Nanobody variants against a VRR-NUC domain-containing protein

The binder covers a highly charged surface of a VRR-NUC domain-containing protein from Actinomycetes, made up of an arginine-rich loop, a short strand and the helices on either side of that strand. The structures and the changes in binding described here are all predictions, and none is a measurement.

Target sequence: MGEHRITEAELQQRIVQAAGLYGWRVAHFRPARTVQGWRTPMQGDVGVPDLILARDGRVLLAELKSDRGRPTPDQELWLEALGDHGRLWRPADWIKINSELLRRHR

Starting nanobody (VHH): QVQLVESGGGLVQVGGSLRLSCVVSGSVDISGEIGWYRQAPGKRREMVADIFSDDSIDYAGSVKGRFTISRDNAKKTSYLQMNNVKPEDTGVYYCRLINGKLYWGQGTQVTVSS

Here is the predicted structure of the unmutated complex.
């Protein structure tokens, strides 16, 4: 049986579950169906990371991608603007993601 | 503190070669995703080459066959070998690391003279 890569959606499930277990508040934006197809119901600069996590004064905004998915230029601009609060997370990063979510800072 | 420092830029003749280096310091490894981006005057920063965590490589079509990206995880260094350079290769070359966070270097200028 060969190795099976987890999908971006499976990664999201793992992150939401682990973050909840570790005491993070988690929200994520979901696309909504419109006459122009699937759209995120928001205004402002496009490319905002779709997961928001907060705990004890820490805030992370995370963009999830498959292992080969490339952030769009707009997503890169958001991550640059977010500085230490921005994350781009891929399935291959799971162990590091879980460690970061578990770790407490003062 | 994580730092990405590019070096190896400079003046190069059309058709010549140049090798860029990006040394990563701090409490981060480069086994995730490391790549090279460039920005020409008046243009947006564009991807040149990326190495992904599984060592697969993606090149911009404009440099494929002329540029080669590599990395040495032990030295925390990425290289961009630029061969057969053209005037349109002129710009500031930035190293980018994605390992949870997105990190950029300060850039190194490459100028291709006719």
């Amino acid at each position: 049986m060969g190795e099976h890569r987890i999908t971006e959606a499976e990664l999201q499930q793992r992150i939401v579950q682990a973050a909840g277990l570790y005491g993070w508040r988690v929200a994520h934006f979901r696309p909504a169906r419109t006459v122009q197809g699937w759209r995120t119901p928001m205004q402002g600069d496009v490319g905002v990371p779709d997961l928001i996590l907060a705990r004890d004064g820490r805030v992370l905004l995370a963009e999830l991608k498959s292992d080969r998915g490339r952030p769009t230029p707009d997503q890169e601009l958001w991550l640059e603007a977010l500085g230490d609060h921005g994350r781009l997370w891929r399935p291959a990063d799971w162990i590091k993601i879980n460690s970061e979510l578990l770790r407490r800072h003062r | 503190q994580v730092q990405l420092v590019e070096s190896g830029g400079g003046l190069v003749q059309v058709g010549g070669s140049l090798r860029l280096s990006c040394v990563v310091s701090g409490s981060v490894d480069i086994s995730g995703e490391i790549g090279w981006y460039r920005q020409a005057p008046g243009k947006r920063r564009e991807m040149v080459a990326d190495i992904f965590s599984d060592d697969s490589i993606d090149y911009a079509g404009s440099v494929k066959g002329r540029f080669t990206i590599s990395r040495d995880n032990a030295k925390k260094t990425s290289y961009l070998q630029m061969n057969n350079v053209k005037p349109e290769d002129t710009g500031v070359y930035y190293c980018r690391l994605i390992n949870g966070k997105l990190y950029w270097g300060q850039g190194t200028q490459v100028t291709v003279s006719s």

Residues are numbered sequentially along each chain, without an antibody numbering scheme. At the start, the binder's CDR2 aspartates pair with target Arg68 and Arg70, CDR1 reaches target Arg90 and Lys96, and CDR3 lies along the strand at target Leu88. Each variant is built on and compared with the reference, the best design up to that point.

Variant 1. The verdict on F52L/S53R is a predicted equivalent binder. Both CDR2 residues originally only graze the target. Leu52 now rests against target Arg68, while Arg53 reaches target Ala92 and forms a salt bridge with Asp93. The added contacts bring no evident net gain, and the starting design remains the reference.

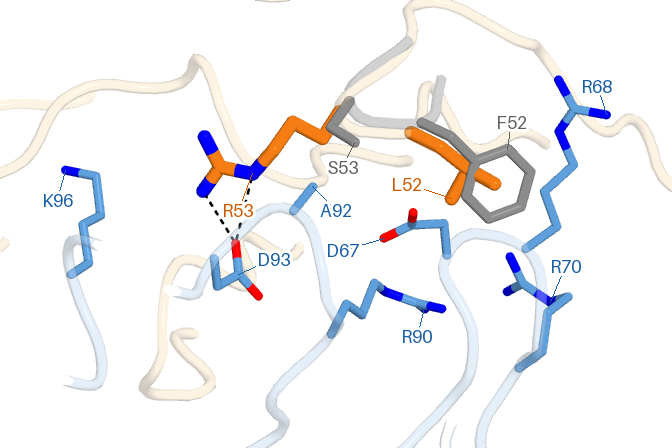
F52L/S53R near target Arg68, Arg70, Ala92 and Asp93, with old side chains in gray, new ones in orange and target residues in blue. In every panel, a dashed line is a polar contact in that particular model; only those that persist from model to model count as bonds in the text.

Variant 2. For E33Q, predicted binding to the target is higher. In CDR1, Glu33 forms a salt bridge with target Arg90, whereas Gln33 hydrogen-bonds to target Glu76 in a shifted pose. Binder Phe52 settles against target Arg70, and binder Asp50 loses its salt bridge to that arginine. A neutral amide may suit a position within reach of both acidic and basic groups. E33Q is carried forward.

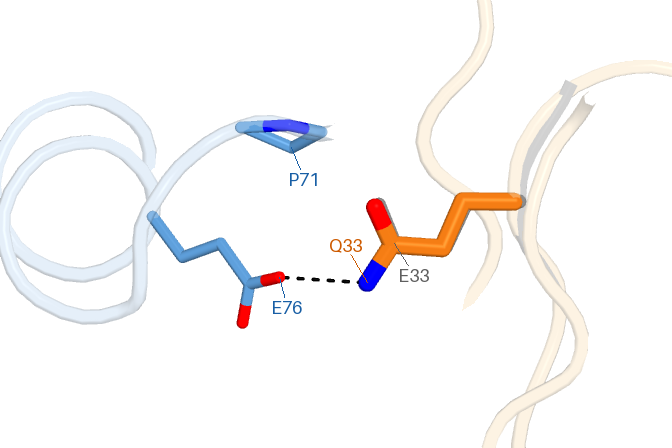
E33Q with target Pro71 and Glu76, the old binder laid onto the new pose.

Variant 3. Owing to I98Y/G100W, the modelled complex weakens greatly. In the reference CDR3, Ile98 touches target Glu76 and Leu88, and Gly100 makes a backbone hydrogen bond with Leu88. The variant cannot be placed reliably on the target. Two large aromatics may crowd the strand, but their effects cannot be separated, and neither is kept.

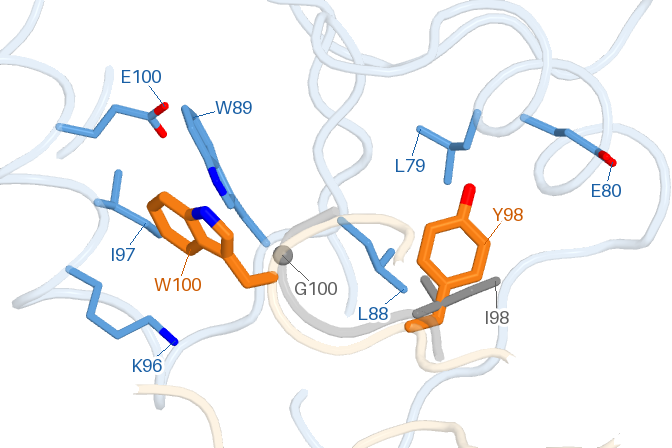
I98Y/G100W with target Leu79, Leu88, Trp89 and Lys96.

Variant 4. Relative to the reference, D29E reduces predicted binding. Asp29 in CDR1 only brushes target Lys96, and the longer Glu29 finds no lasting partner. Binder Gln33 and Ile98 also lose contact with target Glu76. Since the charge is unchanged, the cost may come from a disturbance of the loop. Asp29 stays.

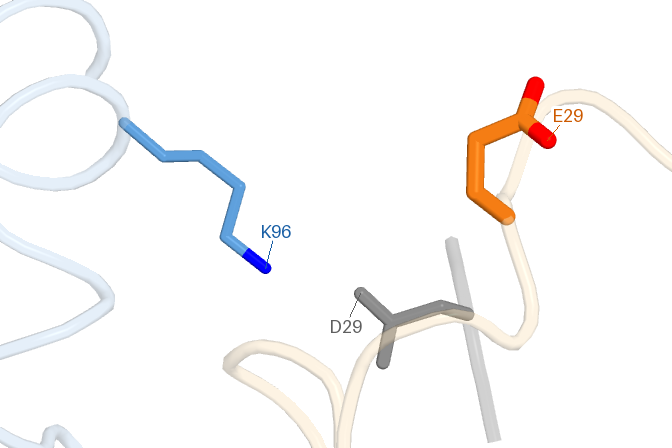
D29E with target Lys96.

Variant 5. As far as predicted binding goes, F52D/L102Q is highly detrimental. In the reference, Phe52 lies against target Arg70, and Leu102 in CDR3 against target Leu79 and Glu80. With both made polar, no dependable pose emerges. Losing two hydrophobic contacts is a plausible cause, though this pair cannot show which matters more. Both mutations are dropped.

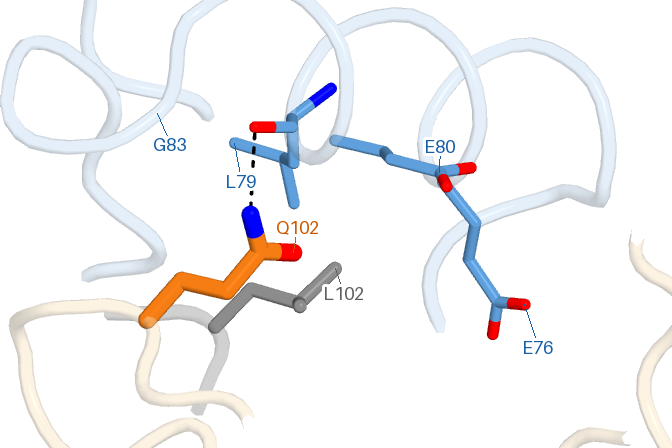
L102Q with target Glu76, Leu79 and Glu80.

Variant 6. F52L/S56A gives what is predicted to be an impaired binder. Phe52 and the Ser56 hydroxyl both engage target Arg70, while Leu52 and Ala56 lean on target Arg68 instead. The pose shifts, moving binder Gln33 from target Glu76 to Arg90 and restoring the salt bridge from binder Asp50 to Arg70. F52L is tolerated in variant 1, so the loss may reflect S56A or the changed background. The reference holds.

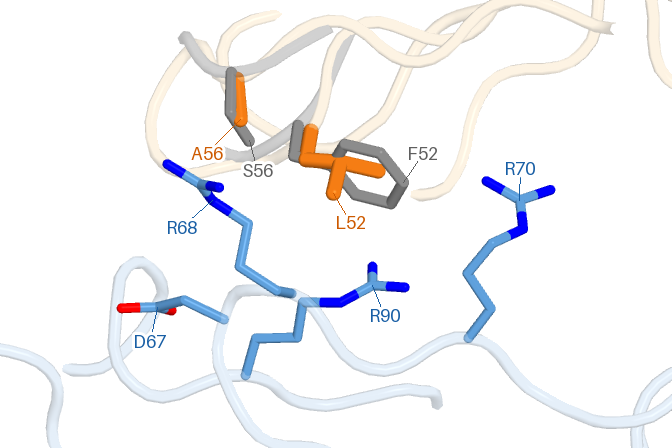
F52L/S56A with target Asp67, Arg68, Arg70 and Arg90, the old binder laid onto the new pose.

Variant 7. With S56F/G100L, modelled binding is higher. Position 56 trades a hydrogen bond to target Arg70 for ring contact with Arg68. Leu100 keeps glycine's backbone bond to target Leu88 and adds side-chain contact with Trp89, Asp93 and Lys96. The pose shifts so that binder Gln33 bonds to target Arg90, and binder Met47 and Asp50 regain Arg70. Both new side chains plausibly bury more surface, although neither can take the credit alone. The reference becomes E33Q/S56F/G100L.

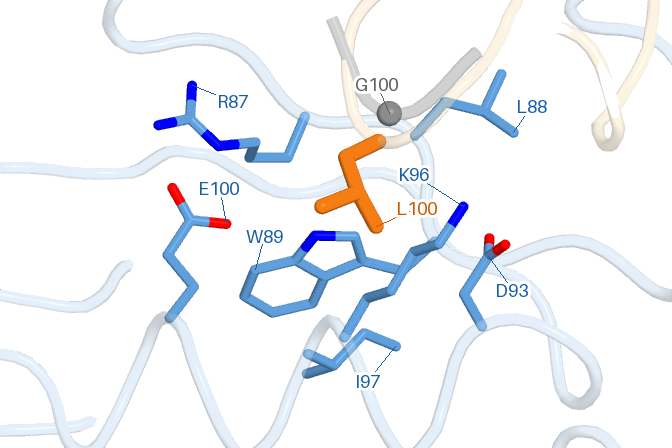
G100L with target Leu88, Trp89, Asp93 and Lys96.

Variant 8. Owing to K101D, the complex is expected to weaken. Lys101 in CDR3 forms a salt bridge with target Asp84 and lies along Arg87 despite their shared charge. Asp101 loses both contacts and sits close to Asp84, so attraction probably turns into repulsion. Lys101 is retained.

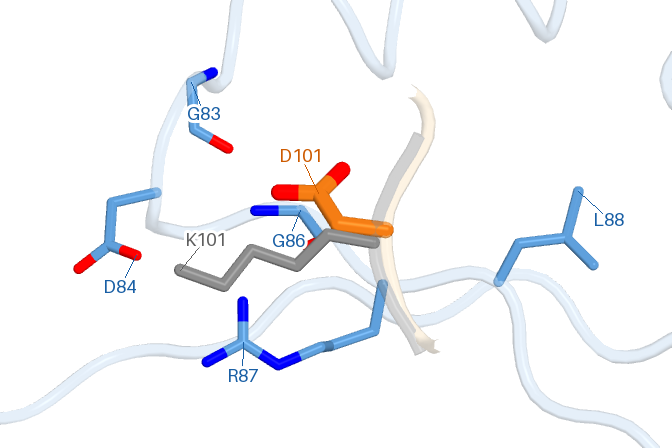
K101D with target Asp84 and Arg87.

Variant 9. What F52D does to predicted binding is reduce it sharply. The Phe52 ring contacts both target Arg68 and Arg70. Asp52 offers a salt bridge to Arg68, and binder Asp54 gains one to target Arg5, but binder Met47 leaves Arg70. The new ion pairs apparently cannot replace a broad ring against two arginines. This mutation, which may also account for much of the loss in variant 5, is not kept.

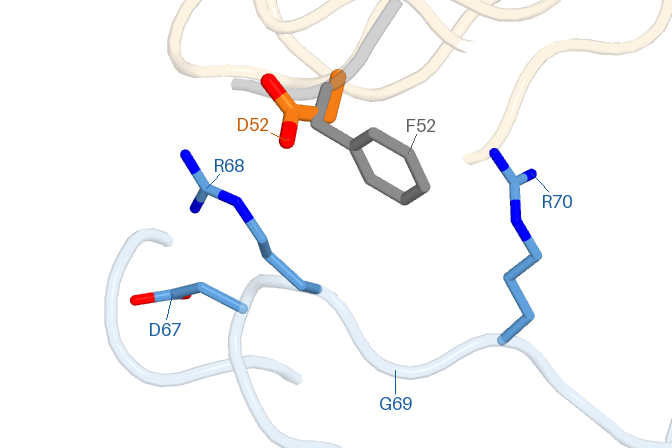
F52D with target Asp67, Arg68 and Arg70.

Variant 10. For modelled binding, F52A/I98L is strongly detrimental. Ala52 gives up the ring's contact with both arginines and scarcely reaches target Asp67 and Arg68. Leu98 keeps isoleucine's contact with target Pro71 but loses Leu88. Removing the ring is a likely cause given variant 9, though I98L may contribute. The reference is unchanged.

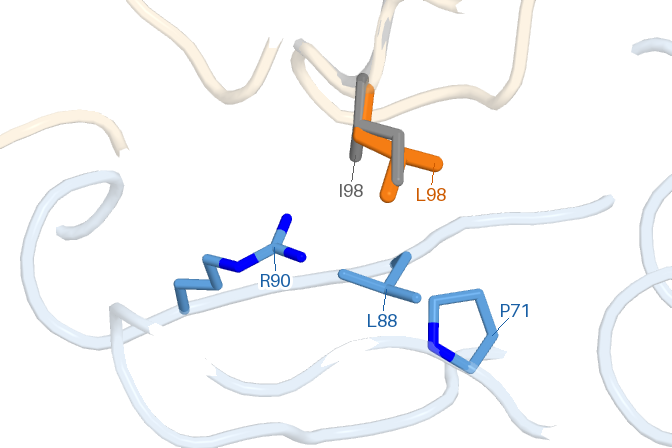
I98L with target Pro71, Leu88 and Arg90.

Variant 11. The predicted verdict on L102I is an equivalent binder. Leu102 lightly touches target Pro71, Glu76 and Leu79, and Ile102 is just as loosely placed by Leu79 and Leu88. Binder Ile98 loses target Pro71 and framework Trp104 loses target Glu80, at little apparent cost. This position seems to accept either aliphatic shape, and Leu102 stays.

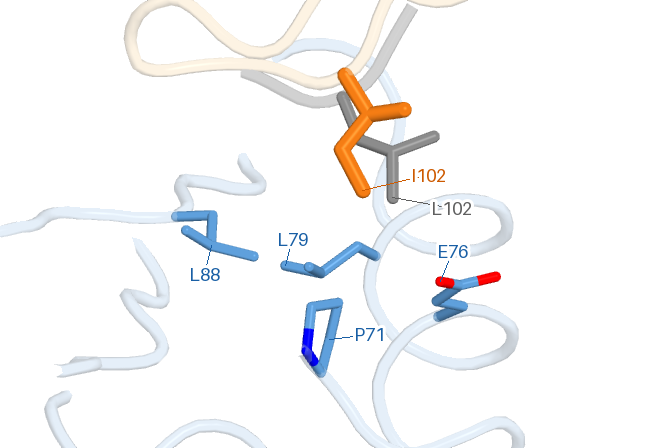
L102I with target Pro71, Glu76, Leu79 and Leu88.

Variant 12. For Q33E/F56S, computed binding is lower. Both positions revert to their starting residues. Glu33 turns the hydrogen bond with target Arg90 into a salt bridge, and Ser56 replaces ring contact at target Arg68 with a hydrogen bond. Binder Phe52 also loses target Arg70. The result shows that Leu100 alone does not reproduce the reference, which keeps Gln33 and Phe56.

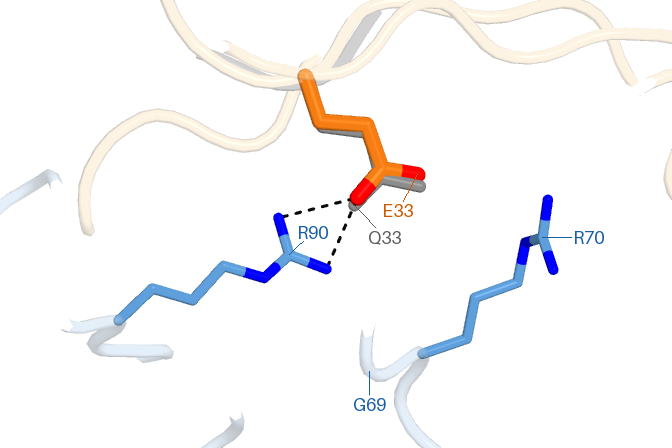
Q33E with target Arg70 and Arg90.

Variant 13. With F56D, the predicted complex weakens. Like Phe56, Asp56 touches target Arg68, and it adds a salt bridge. However, binder Asp54 loses its own bridge to that arginine, and binder Phe52 loses target Arg70. The two aspartates may compete for one partner, whereas a ring can share it with Asp54. Phe56 remains.

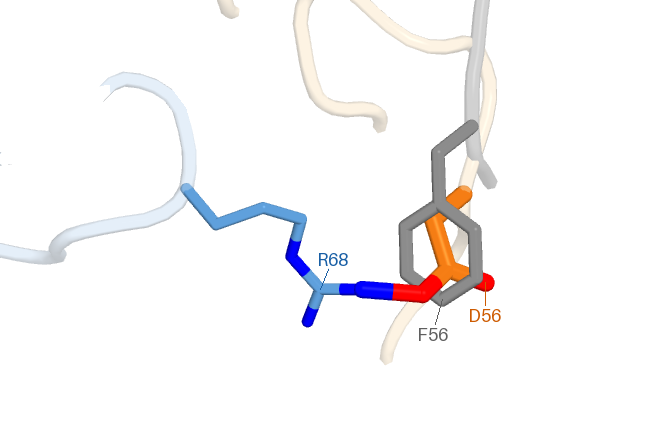
F56D with target Arg68.

Variant 14. D29S does essentially nothing to predicted binding. In this reference, Asp29 forms a salt bridge with target Lys96, while Ser29 has no persistent contact. The ion pair seems dispensable, perhaps because it is exposed to water. The reference stays as it is.

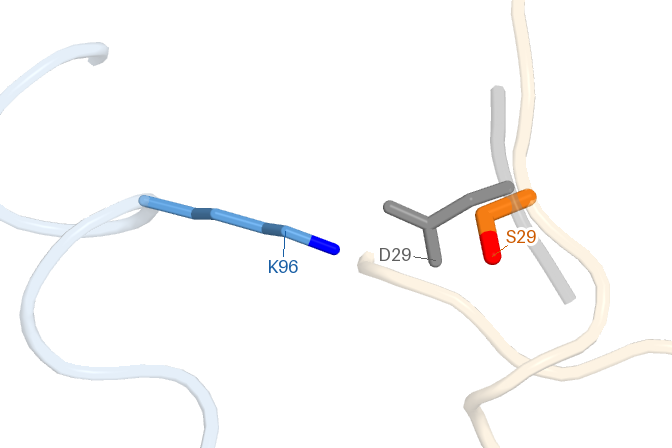
D29S with target Lys96.

Variant 15. As far as binding goes, D29Q/D50E is predicted to be detrimental. Gln29 loses the salt bridge to target Lys96. Glu50 in CDR2 preserves the bridge to target Arg70 but lacks aspartate's close packing there, and binder Met47 loses Arg70 too. Variant 14 suggests that the missing Lys96 bridge is not enough to explain this, leaving the longer side chain at either position as a candidate. Neither mutation is kept.

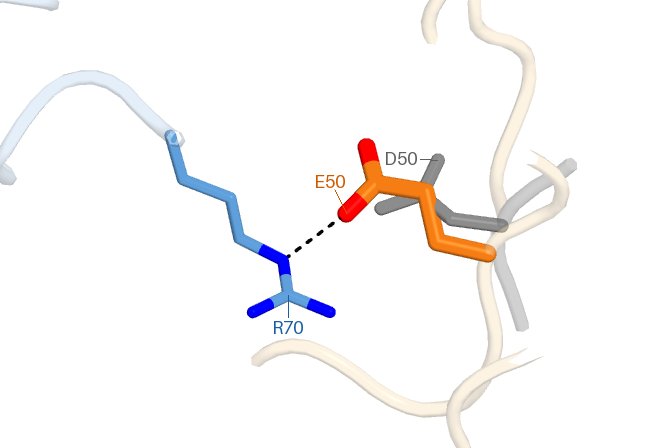
D50E with target Arg70.

Variant 16. D54S/K101I yields an impaired binder in the prediction. Ser54 gives up the salt bridge to target Arg68 and finds no replacement. Ile101 still lies against target Arg87 but cannot pair with Asp84, and binder Ile98 loses target Pro71. The two lost salt bridges probably explain the drop, in unknown shares. Asp54 and Lys101 stay.

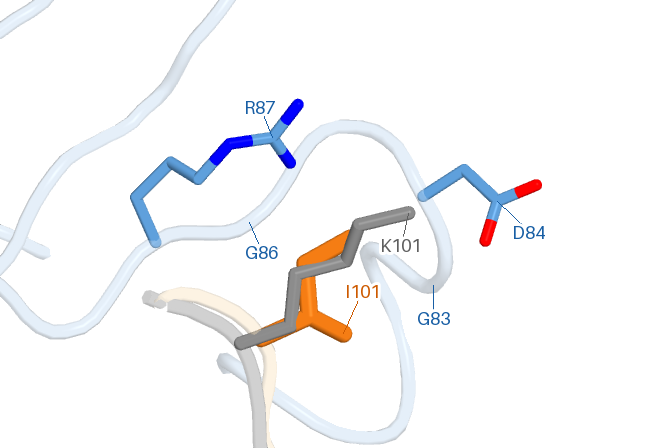
K101I with target Asp84 and Arg87.

Variant 17. For D50E/N99L, predicted binding is steady. Here Glu50 keeps both the packing and the salt bridge at target Arg70, though binder Met47 again loses contact. In CDR3, Leu99 exchanges asparagine's hydrogen bond to target Lys96 for nonpolar contact with it. Glu50 is thus tolerable in this pairing, which hints that Gln29 causes the loss in variant 15, unless Leu99 compensates here. The reference stands.

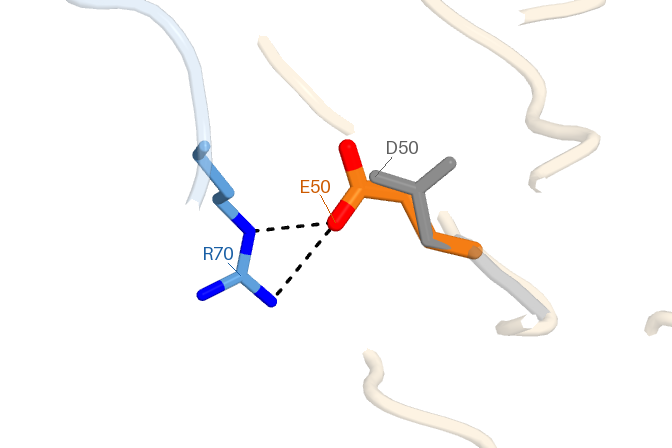
D50E with target Arg70.

The best design overall is variant 7, E33Q/S56F/G100L, which is predicted to bind far better than the starting nanobody and has a confidently modelled interface.

Final sequence: QVQLVESGGGLVQVGGSLRLSCVVSGSVDISGQIGWYRQAPGKRREMVADIFSDDFIDYAGSVKGRFTISRDNAKKTSYLQMNNVKPEDTGVYYCRLINLKLYWGQGTQVTVSS

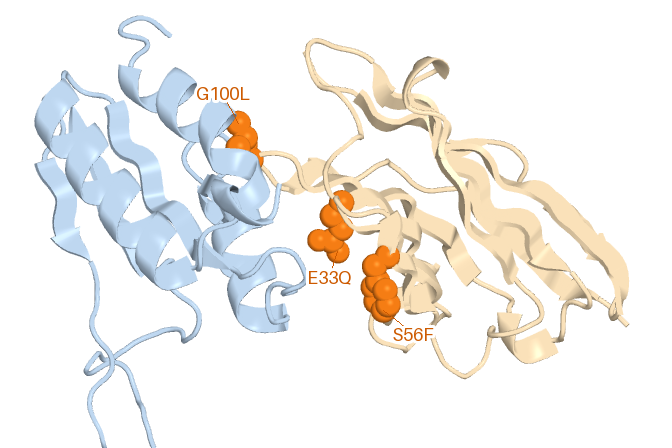
The whole final complex, with the target in pale blue, the binder in pale orange and the side chains that differ from the start as orange spheres.

At target Arg68 and Arg70, the predictions favor aromatic rings at binder positions 52 and 56, surrounded by acidic residues at 50, 54 and 58. They disfavor exchanging either ring for aspartate, even when that creates a salt bridge, and position 52 is especially sensitive. Near target Arg90 and Glu76, they prefer neutral glutamine to glutamate at binder position 33.

Along the target strand, the favored CDR3 has Ile98 against target Pro71 and Leu88, Leu100 bonding to the Leu88 backbone and covering Trp89, and Lys101 paired with target Asp84. Binder position 102 accepts leucine or isoleucine, and position 29 accepts aspartate or serine. The predictions argue against an acid at binder position 101, large aromatics at 98 and 100 together and, more tentatively, longer side chains at 29.